Designing a nanobody against a nucleotidyl transferase domain

Our target is a polymerase nucleotidyl transferase domain-containing protein from Alphaproteobacteria.

Target sequence: MTSRLAPVLDELRRAAPDLQRRGIVHAGVFGSVARGDERPDSDIDIVIEYDVERIGDILDLVTVADAIGGMVRRRLPGSRVDVADACMLRPPVRAAVQRDAVYAF

Starting nanobody, numbered sequentially along the chain: EVQLVESGGGLVQTGGSLRLSCTASGSLFSFSVMGWYRQVPGTQYELVAGIFINDYQRYEDSVKGRFTISRDNAKNTLYLQMNSLKPEDTGMYYCAGIQLPLGKESWGQGTQVTVSS

Predicted complex (target, then binder):
């Protein structure tokens, strides 16, 4: 069983200059993939932090989330990718991110 | 799925005021950011005002000082207070929000604002 953590981090690191130009200041993997206990059908959970002053149109967050999902699925076809906003994590998810997240940048 | 319903539009004279409301079927904390868009005749939506979950607010230049975005989390309602209205503010106003996961957007059905000269 090959972990999906390293390939996902690699894609995020490769994309970091573009994501940073679009206002993303940090991006990481959390959840079962970050812990190393994922099942084959587990979602790939991505957390992002962004600078609200650098987000022009609020719909740009949809575009960035779609771009992240697309690049991960290109590397890992068939993956379900969820992109979460670090600023609005519910307590159980926030605890999971604080405990387990592995940041690409 | 959190649904958004706008109200408060109408006909008003130049210099008048309106307050738009956008009531959500669930918590406003479901949204990373919410905002008001207006549709100029044709197809272009224009961001009028936005409010992020951390309360950072932004406004389109032509409405700064006249419009105020706010929210009441207890009532799950987003507001747009529109003062000193001008005929160029006429349009269909939509409430929108970006939910988790961030690739998901919600839109209301719109409320018409018409400013007569």

Every structure here is computed, and every verdict on binding comes from a prediction of the interface, not from a measurement.

We begin with V33L, in the binder's CDR1, where the valine rests against target I58. Predicted binding gets worse, so the starting design remains our baseline. The leucine keeps target I58 and reaches L61, but binder S32 loses its hydrogen bond to target D85, and binder L47 slips off target I58. The extra bulk probably nudges its neighbors out of place.

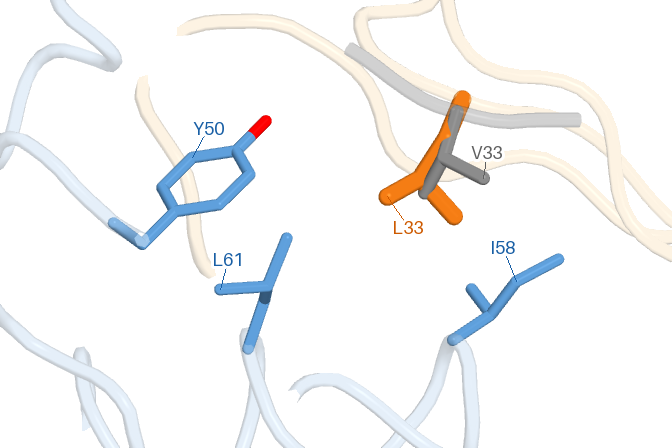
V33L beside target Y50, I58 and L61, with the old side chain gray, the new one orange and the target's residues blue. Each close-up shows one of several predicted models, with close polar atoms joined by dashes; only those that persist from model to model count as bonds in the text.

Next door is S32H, replacing the serine that hydrogen-bonds to target D85. According to the prediction, this makes the binder worse at holding the target. The histidine bonds to both Y50 and D85 on the target and touches L61 and M88, yet binder F52 and L100 each give up a contact. A ring may simply crowd this spot.

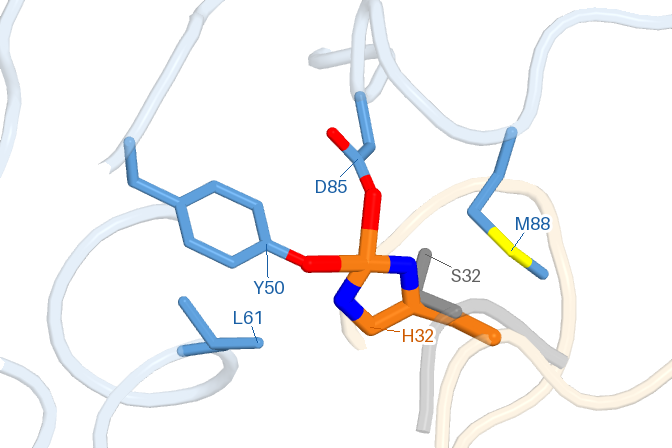
S32H with target Y50, L61, D85 and M88.

Here we examine F52L, in CDR2, where the phenylalanine nestles among target Y50, V52, I55 and I58. Predicted binding is greatly diminished. The variant has no reliable pose, so we cannot read its contacts. Presumably leucine, though also hydrophobic, cannot cover this patch as a broad, flat ring does.

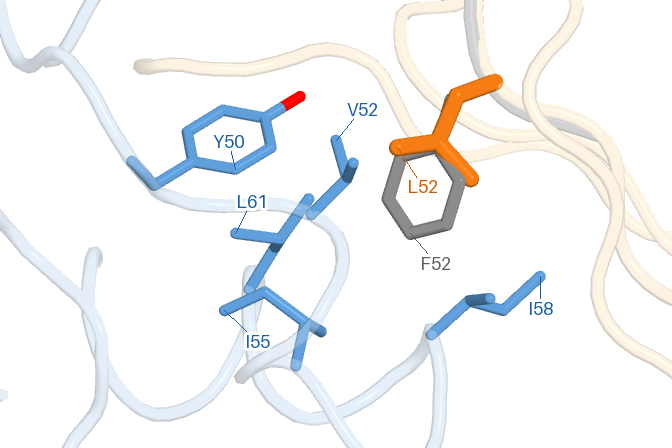
F52L, laid onto the earlier design's pose, with target Y50, V52, I55, I58 and L61.

In CDR3, I98V shortens a side chain that lies against target L59 and V62. This variant should bind more tightly than the baseline, and it becomes our new baseline. The valine touches the same residues, so the contacts don't explain the gain. Perhaps the smaller group fits more comfortably against the helix.

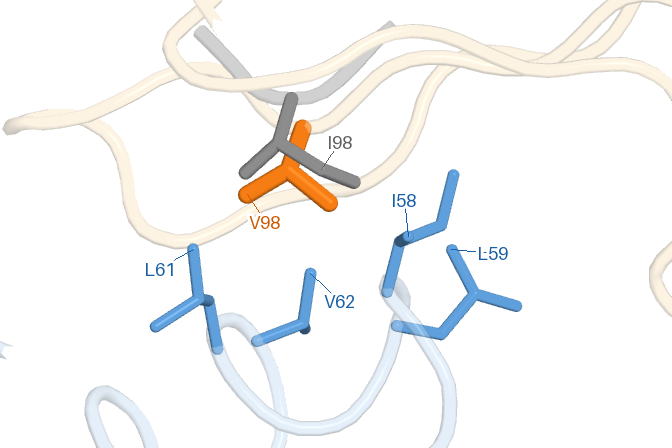
I98V with target I58, L59, L61 and V62.

Back in CDR1, we try S32R on the serine that bonds to target D85. Set against the baseline, this variant is predicted to be a much weaker binder. You might imagine a salt bridge to the aspartate, but no trustworthy pose emerges. As with histidine, size is the likely trouble.

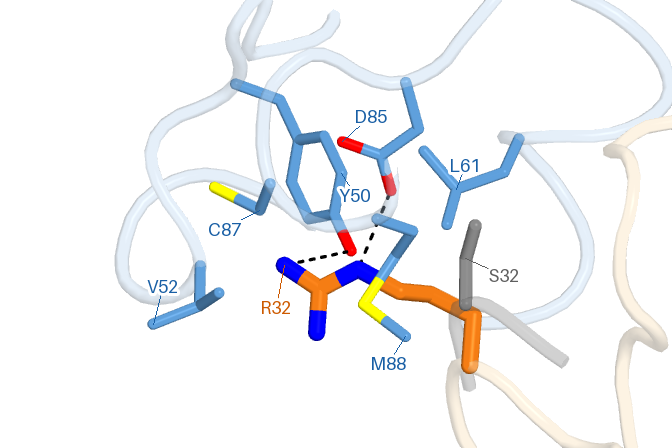
S32R with target Y50, L61, D85 and M88.

Now, when it comes to I53K, which replaces a CDR2 isoleucine leaning on target M88, predicted binding gets far worse. The lysine still touches that methionine, so the contacts say little. A plausible cost is bringing a charge against a nonpolar neighbor with nothing to pair it.

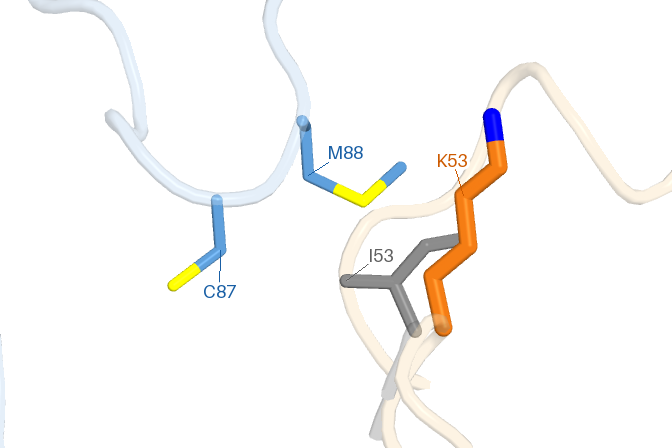
I53K with target C87 and M88.

G103Y puts a ring on a CDR3 glycine that only grazes target V62, A65 and D66. The prediction says the binder becomes worse at holding the target. The tyrosine does reach target I48, A65 and V83, and bonds to the backbone of D85. Even so, the loop may need glycine's flexibility more than these additions.

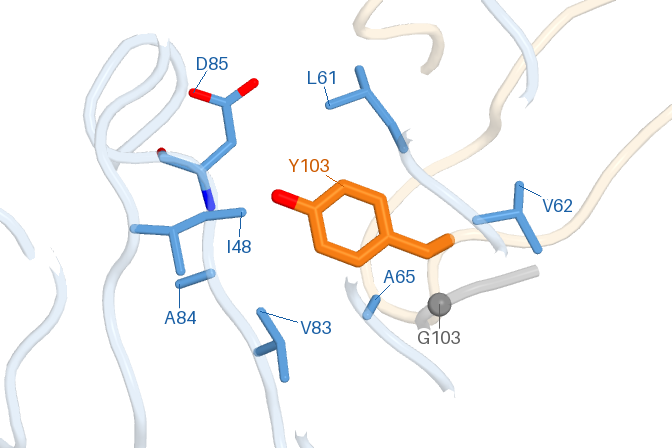
G103Y with target I48, A65, V83 and D85.

Consider V98E, at the CDR3 valine that meets target L59 and V62. Computed binding is sharply diminished. The glutamate keeps those neighbors and bonds to the backbone of target L61 and V62, while binder F52 loses target I55. Those bonds probably cannot repay the cost of burying a charge on a greasy helix.

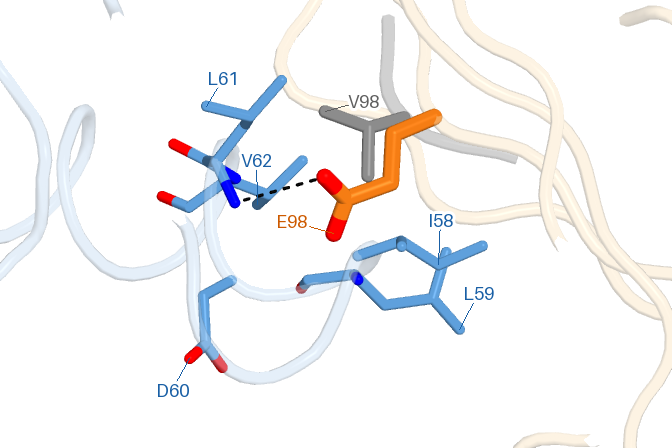
V98E with target I58, L59, L61 and V62.

S30E+N54Y+R58I spans CDR1 and CDR2. Binder S30 and N54 just brush target M88 and V52, respectively, while binder R58 hydrogen-bonds to the backbone of target I55 and G56. This variant should bind less tightly than the baseline. The glutamate finds no lasting partner, the tyrosine skims target C87, and the isoleucine makes only faint contact. Losing the arginine's bonds is a reasonable suspect, though we cannot separate the edits.

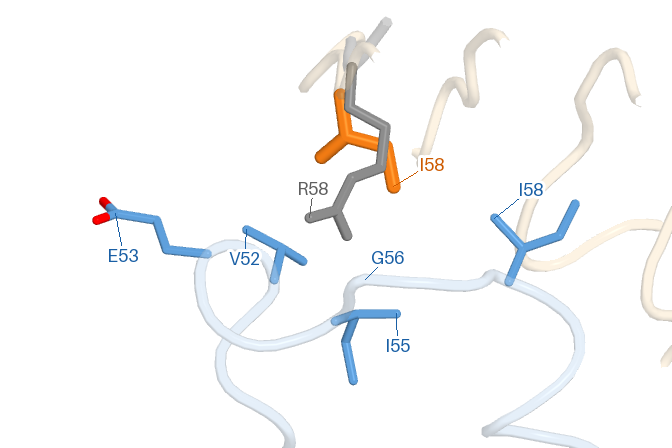
R58I with target V52, I55, G56 and I58.

With I53M, we return to the CDR2 isoleucine beside target M88. Against the baseline, the variant is predicted to be a roughly equivalent binder, and we keep the isoleucine. Methionine preserves the contact, and elsewhere binder L102 engages target I48 and V83 while binder L100 leaves target D85. Together with the lysine result, this suggests that nonpolar character matters here more than exact shape.

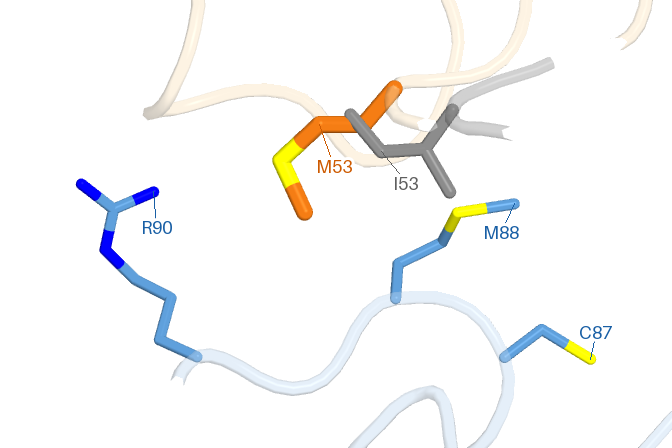
I53M with target C87, M88 and R90.

V98M+L100H+P101R reworks CDR3, where the valine touches target L59 and V62, the leucine target D85, and the proline target D82, V83 and A84. Predicted binding gets much worse. The methionine keeps only target V62, the histidine makes a backbone bond with target D85, and the arginine forms a salt bridge with target D82 but leaves V83 and A84. Crowding or the loss of proline's rigidity could be responsible, but no one edit can be blamed.

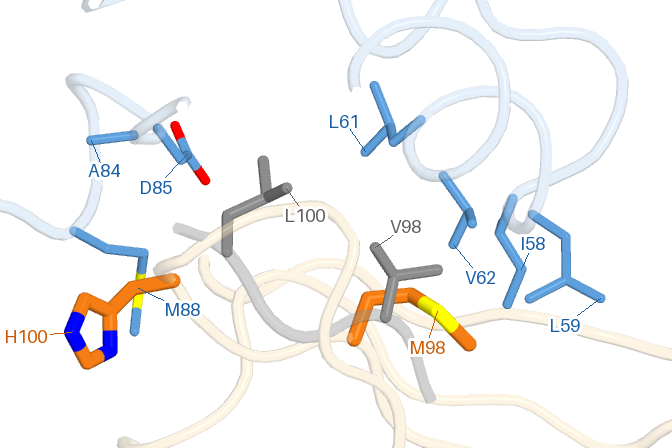
V98M and L100H with target L59, V62, D85 and M88.

G35N adds a side chain to a CDR1 glycine that hardly meets target I58. According to the prediction, it leaves the binder far worse at holding the target. The nanobody docks differently, with the asparagine bonded to the backbone of target C87. The original arrangement probably has no room for it.

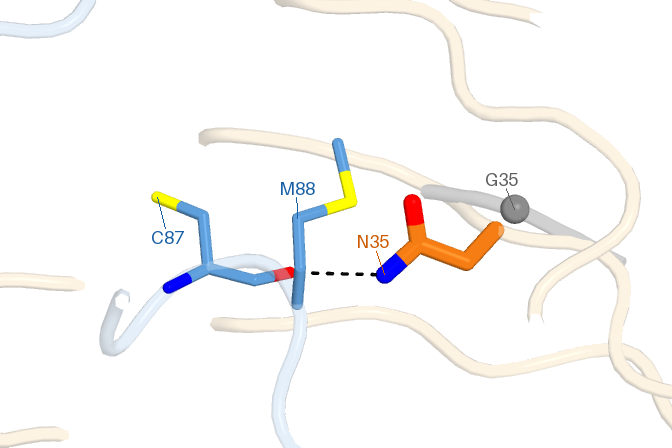
G35N, with the old binder laid onto the new pose, near target C87 and M88.

Next we examine I53H+L100V+L102G, across CDR2 and CDR3. The isoleucine touches target M88, L100 touches target D85, and L102 has no consistent partner in this baseline. Modelled binding is diminished. The histidine stays with target M88, but the valine merely grazes target V83, and the glycine target A65 and D66. A thinner CDR3 surface may contribute, although the histidine could share the blame.

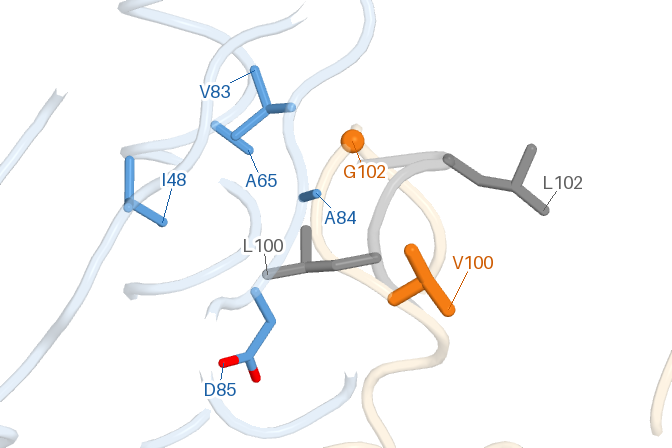
L100V and L102G with target A65, V83 and D85.

L100S changes only the CDR3 leucine lying against target D85. The variant should bind more tightly than the baseline, and we carry it forward. The serine hydrogen-bonds to the backbone of target D85 and touches M88. Binder L102 settles against target I48 and makes a backbone bond with V83, although binder V98 lets go of target L59. A small polar residue seems to suit this strand edge. The L102 contacts alone are unlikely to explain it, since they also appear with I53M.

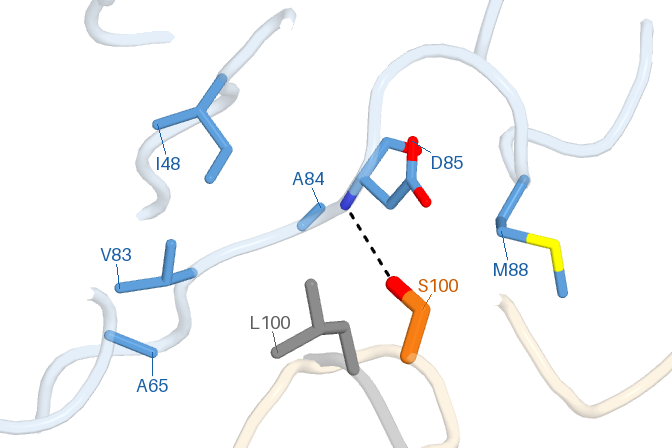
L100S with target I48, V83, D85 and M88.

F52Y+N54Y+Y56D lies wholly in CDR2. The phenylalanine covers target Y50, V52, I55 and I58, the asparagine brushes target V52, and the tyrosine lies on target V52 and E53. Set against the baseline, this is a far weaker binder in the prediction. Binder Y52 bonds to the backbone of target I55 but loses I58, binder Y54 bonds to target R94, and binder D56 finds no stable contact. The bond from binder S32 to target D85 also goes. The combination seems to trade away valuable hydrophobic packing.

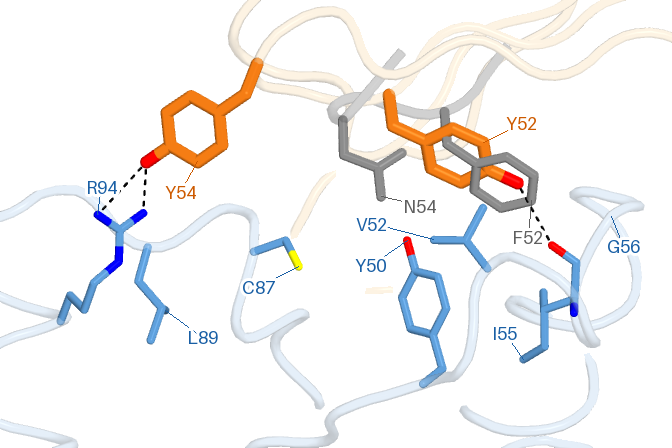
F52Y and N54Y with target Y50, V52, I55 and R94.

Now take V33A+N54Q+Y56A, in CDR1 and CDR2. The valine touches target I58, the asparagine skims target V52, and the tyrosine meets target V52 and E53. Predicted binding gets better, and all three edits join the baseline. The alanines at 33 and 56 keep target I58 and V52, respectively. The glutamine hydrogen-bonds to target Y50 and lies against V52 and C87, while binder F52 shifts from target Y50 to L61. Longer reach at 54 and less bulk nearby may work together, but none of these edits is tested alone.

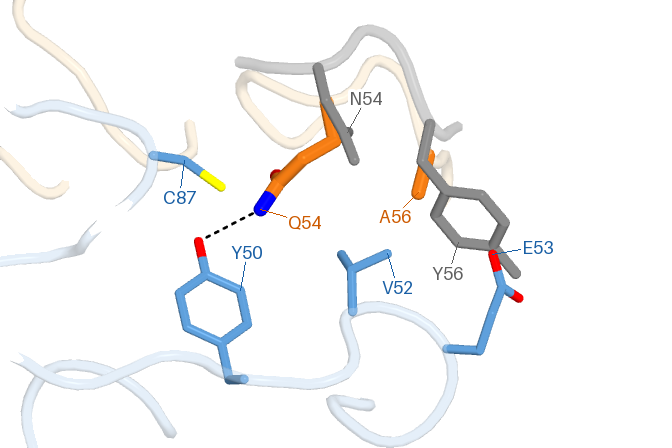
N54Q and Y56A with target Y50, V52, E53 and C87.

E105A trims a CDR3 glutamate that rests on target L59. By the prediction, the binder is about as good at holding the target as before, so the glutamate stays. The alanine only brushes target L59 and V62, and binder L102 swaps target A65 for L61. The glutamate's contact apparently contributes little.

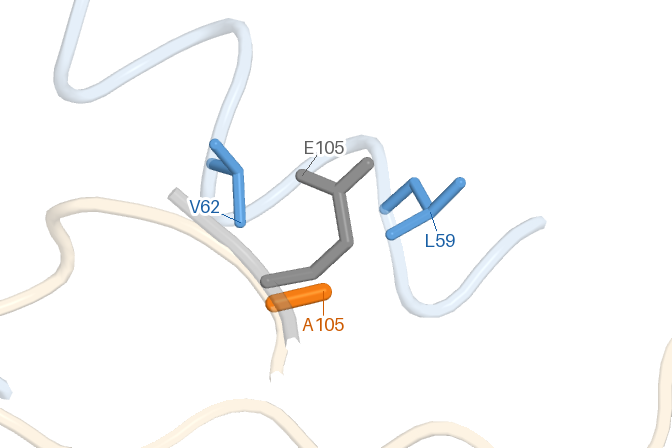
E105A with target L59 and V62.

Here is S32N, again at the CDR1 serine bonded to target D85. Predicted binding is diminished. The asparagine keeps that bond and adds target M88, but binder S100 loses that same methionine, and binder L102 loses target A65 and D85. Even a modest increase in size seems to disturb CDR3.

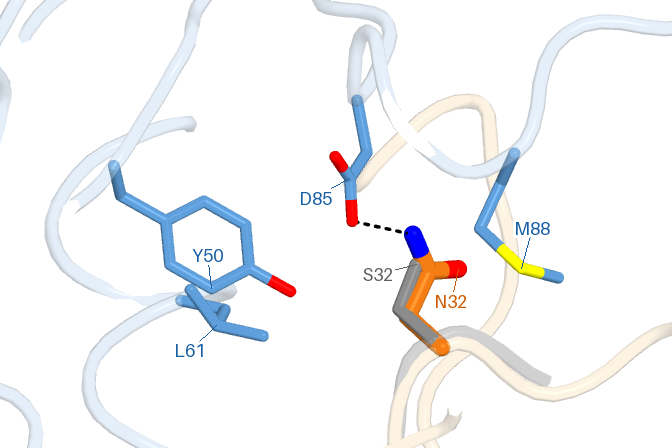
S32N with target Y50, L61, D85 and M88.

L102G removes a CDR3 side chain that now lies among target I48, A65 and D85, while its backbone bonds to target V83. The variant should bind far less tightly than the baseline. The backbone bond survives, but the side-chain contacts vanish. We can infer that the leucine's packing, and perhaps its restraint on the loop, matters a great deal.

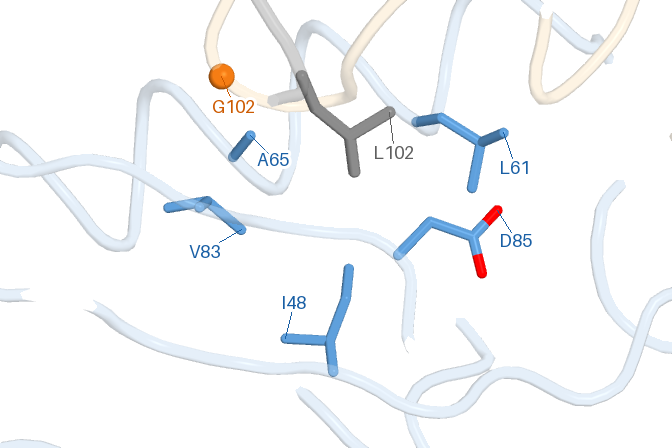
L102G with target I48, A65, V83 and D85.

Our best design, then, is V33A+N54Q+Y56A+I98V+L100S. It is predicted to bind far better than the starting nanobody, with a confidently modelled interface.

Final sequence: EVQLVESGGGLVQTGGSLRLSCTASGSLFSFSAMGWYRQVPGTQYELVAGIFIQDAQRYEDSVKGRFTISRDNAKNTLYLQMNSLKPEDTGMYYCAGVQSPLGKESWGQGTQVTVSS

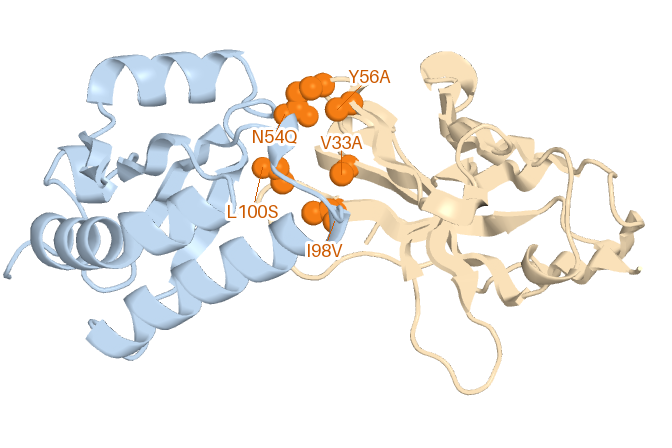
The final complex, with the target pale blue, the binder pale orange and the side chains that differ from the start as orange spheres.

So what does this target want? The predictions favor a close hydrophobic fit around target V52, I55, I58, L59, L61 and V62, supplied by the binder's phenylalanine at 52 and valine at 98, with framework Y37 and W107 alongside. They favor leucine at binder 102, against target I48 and A65, and a nonpolar residue at binder 53, beside target M88.

The favored polar contacts come from serines at binder 32 and 100, both bonding to target D85, and probably from binder R58 reaching the target backbone. Binder Q54, bonding to target Y50, is favored in company with alanines at 33 and 56, while 105 looks tolerant.

The predictions argue against enlarging binder 32, putting leucine at 33 or 52, replacing the glycines at 35 and 103 with bulkier residues, stripping the side chain from 102, and placing charge at 53 or 98. Above all, they favor side chains that fit without disturbing their neighbors, since a new hydrogen bond often comes with weaker predicted binding.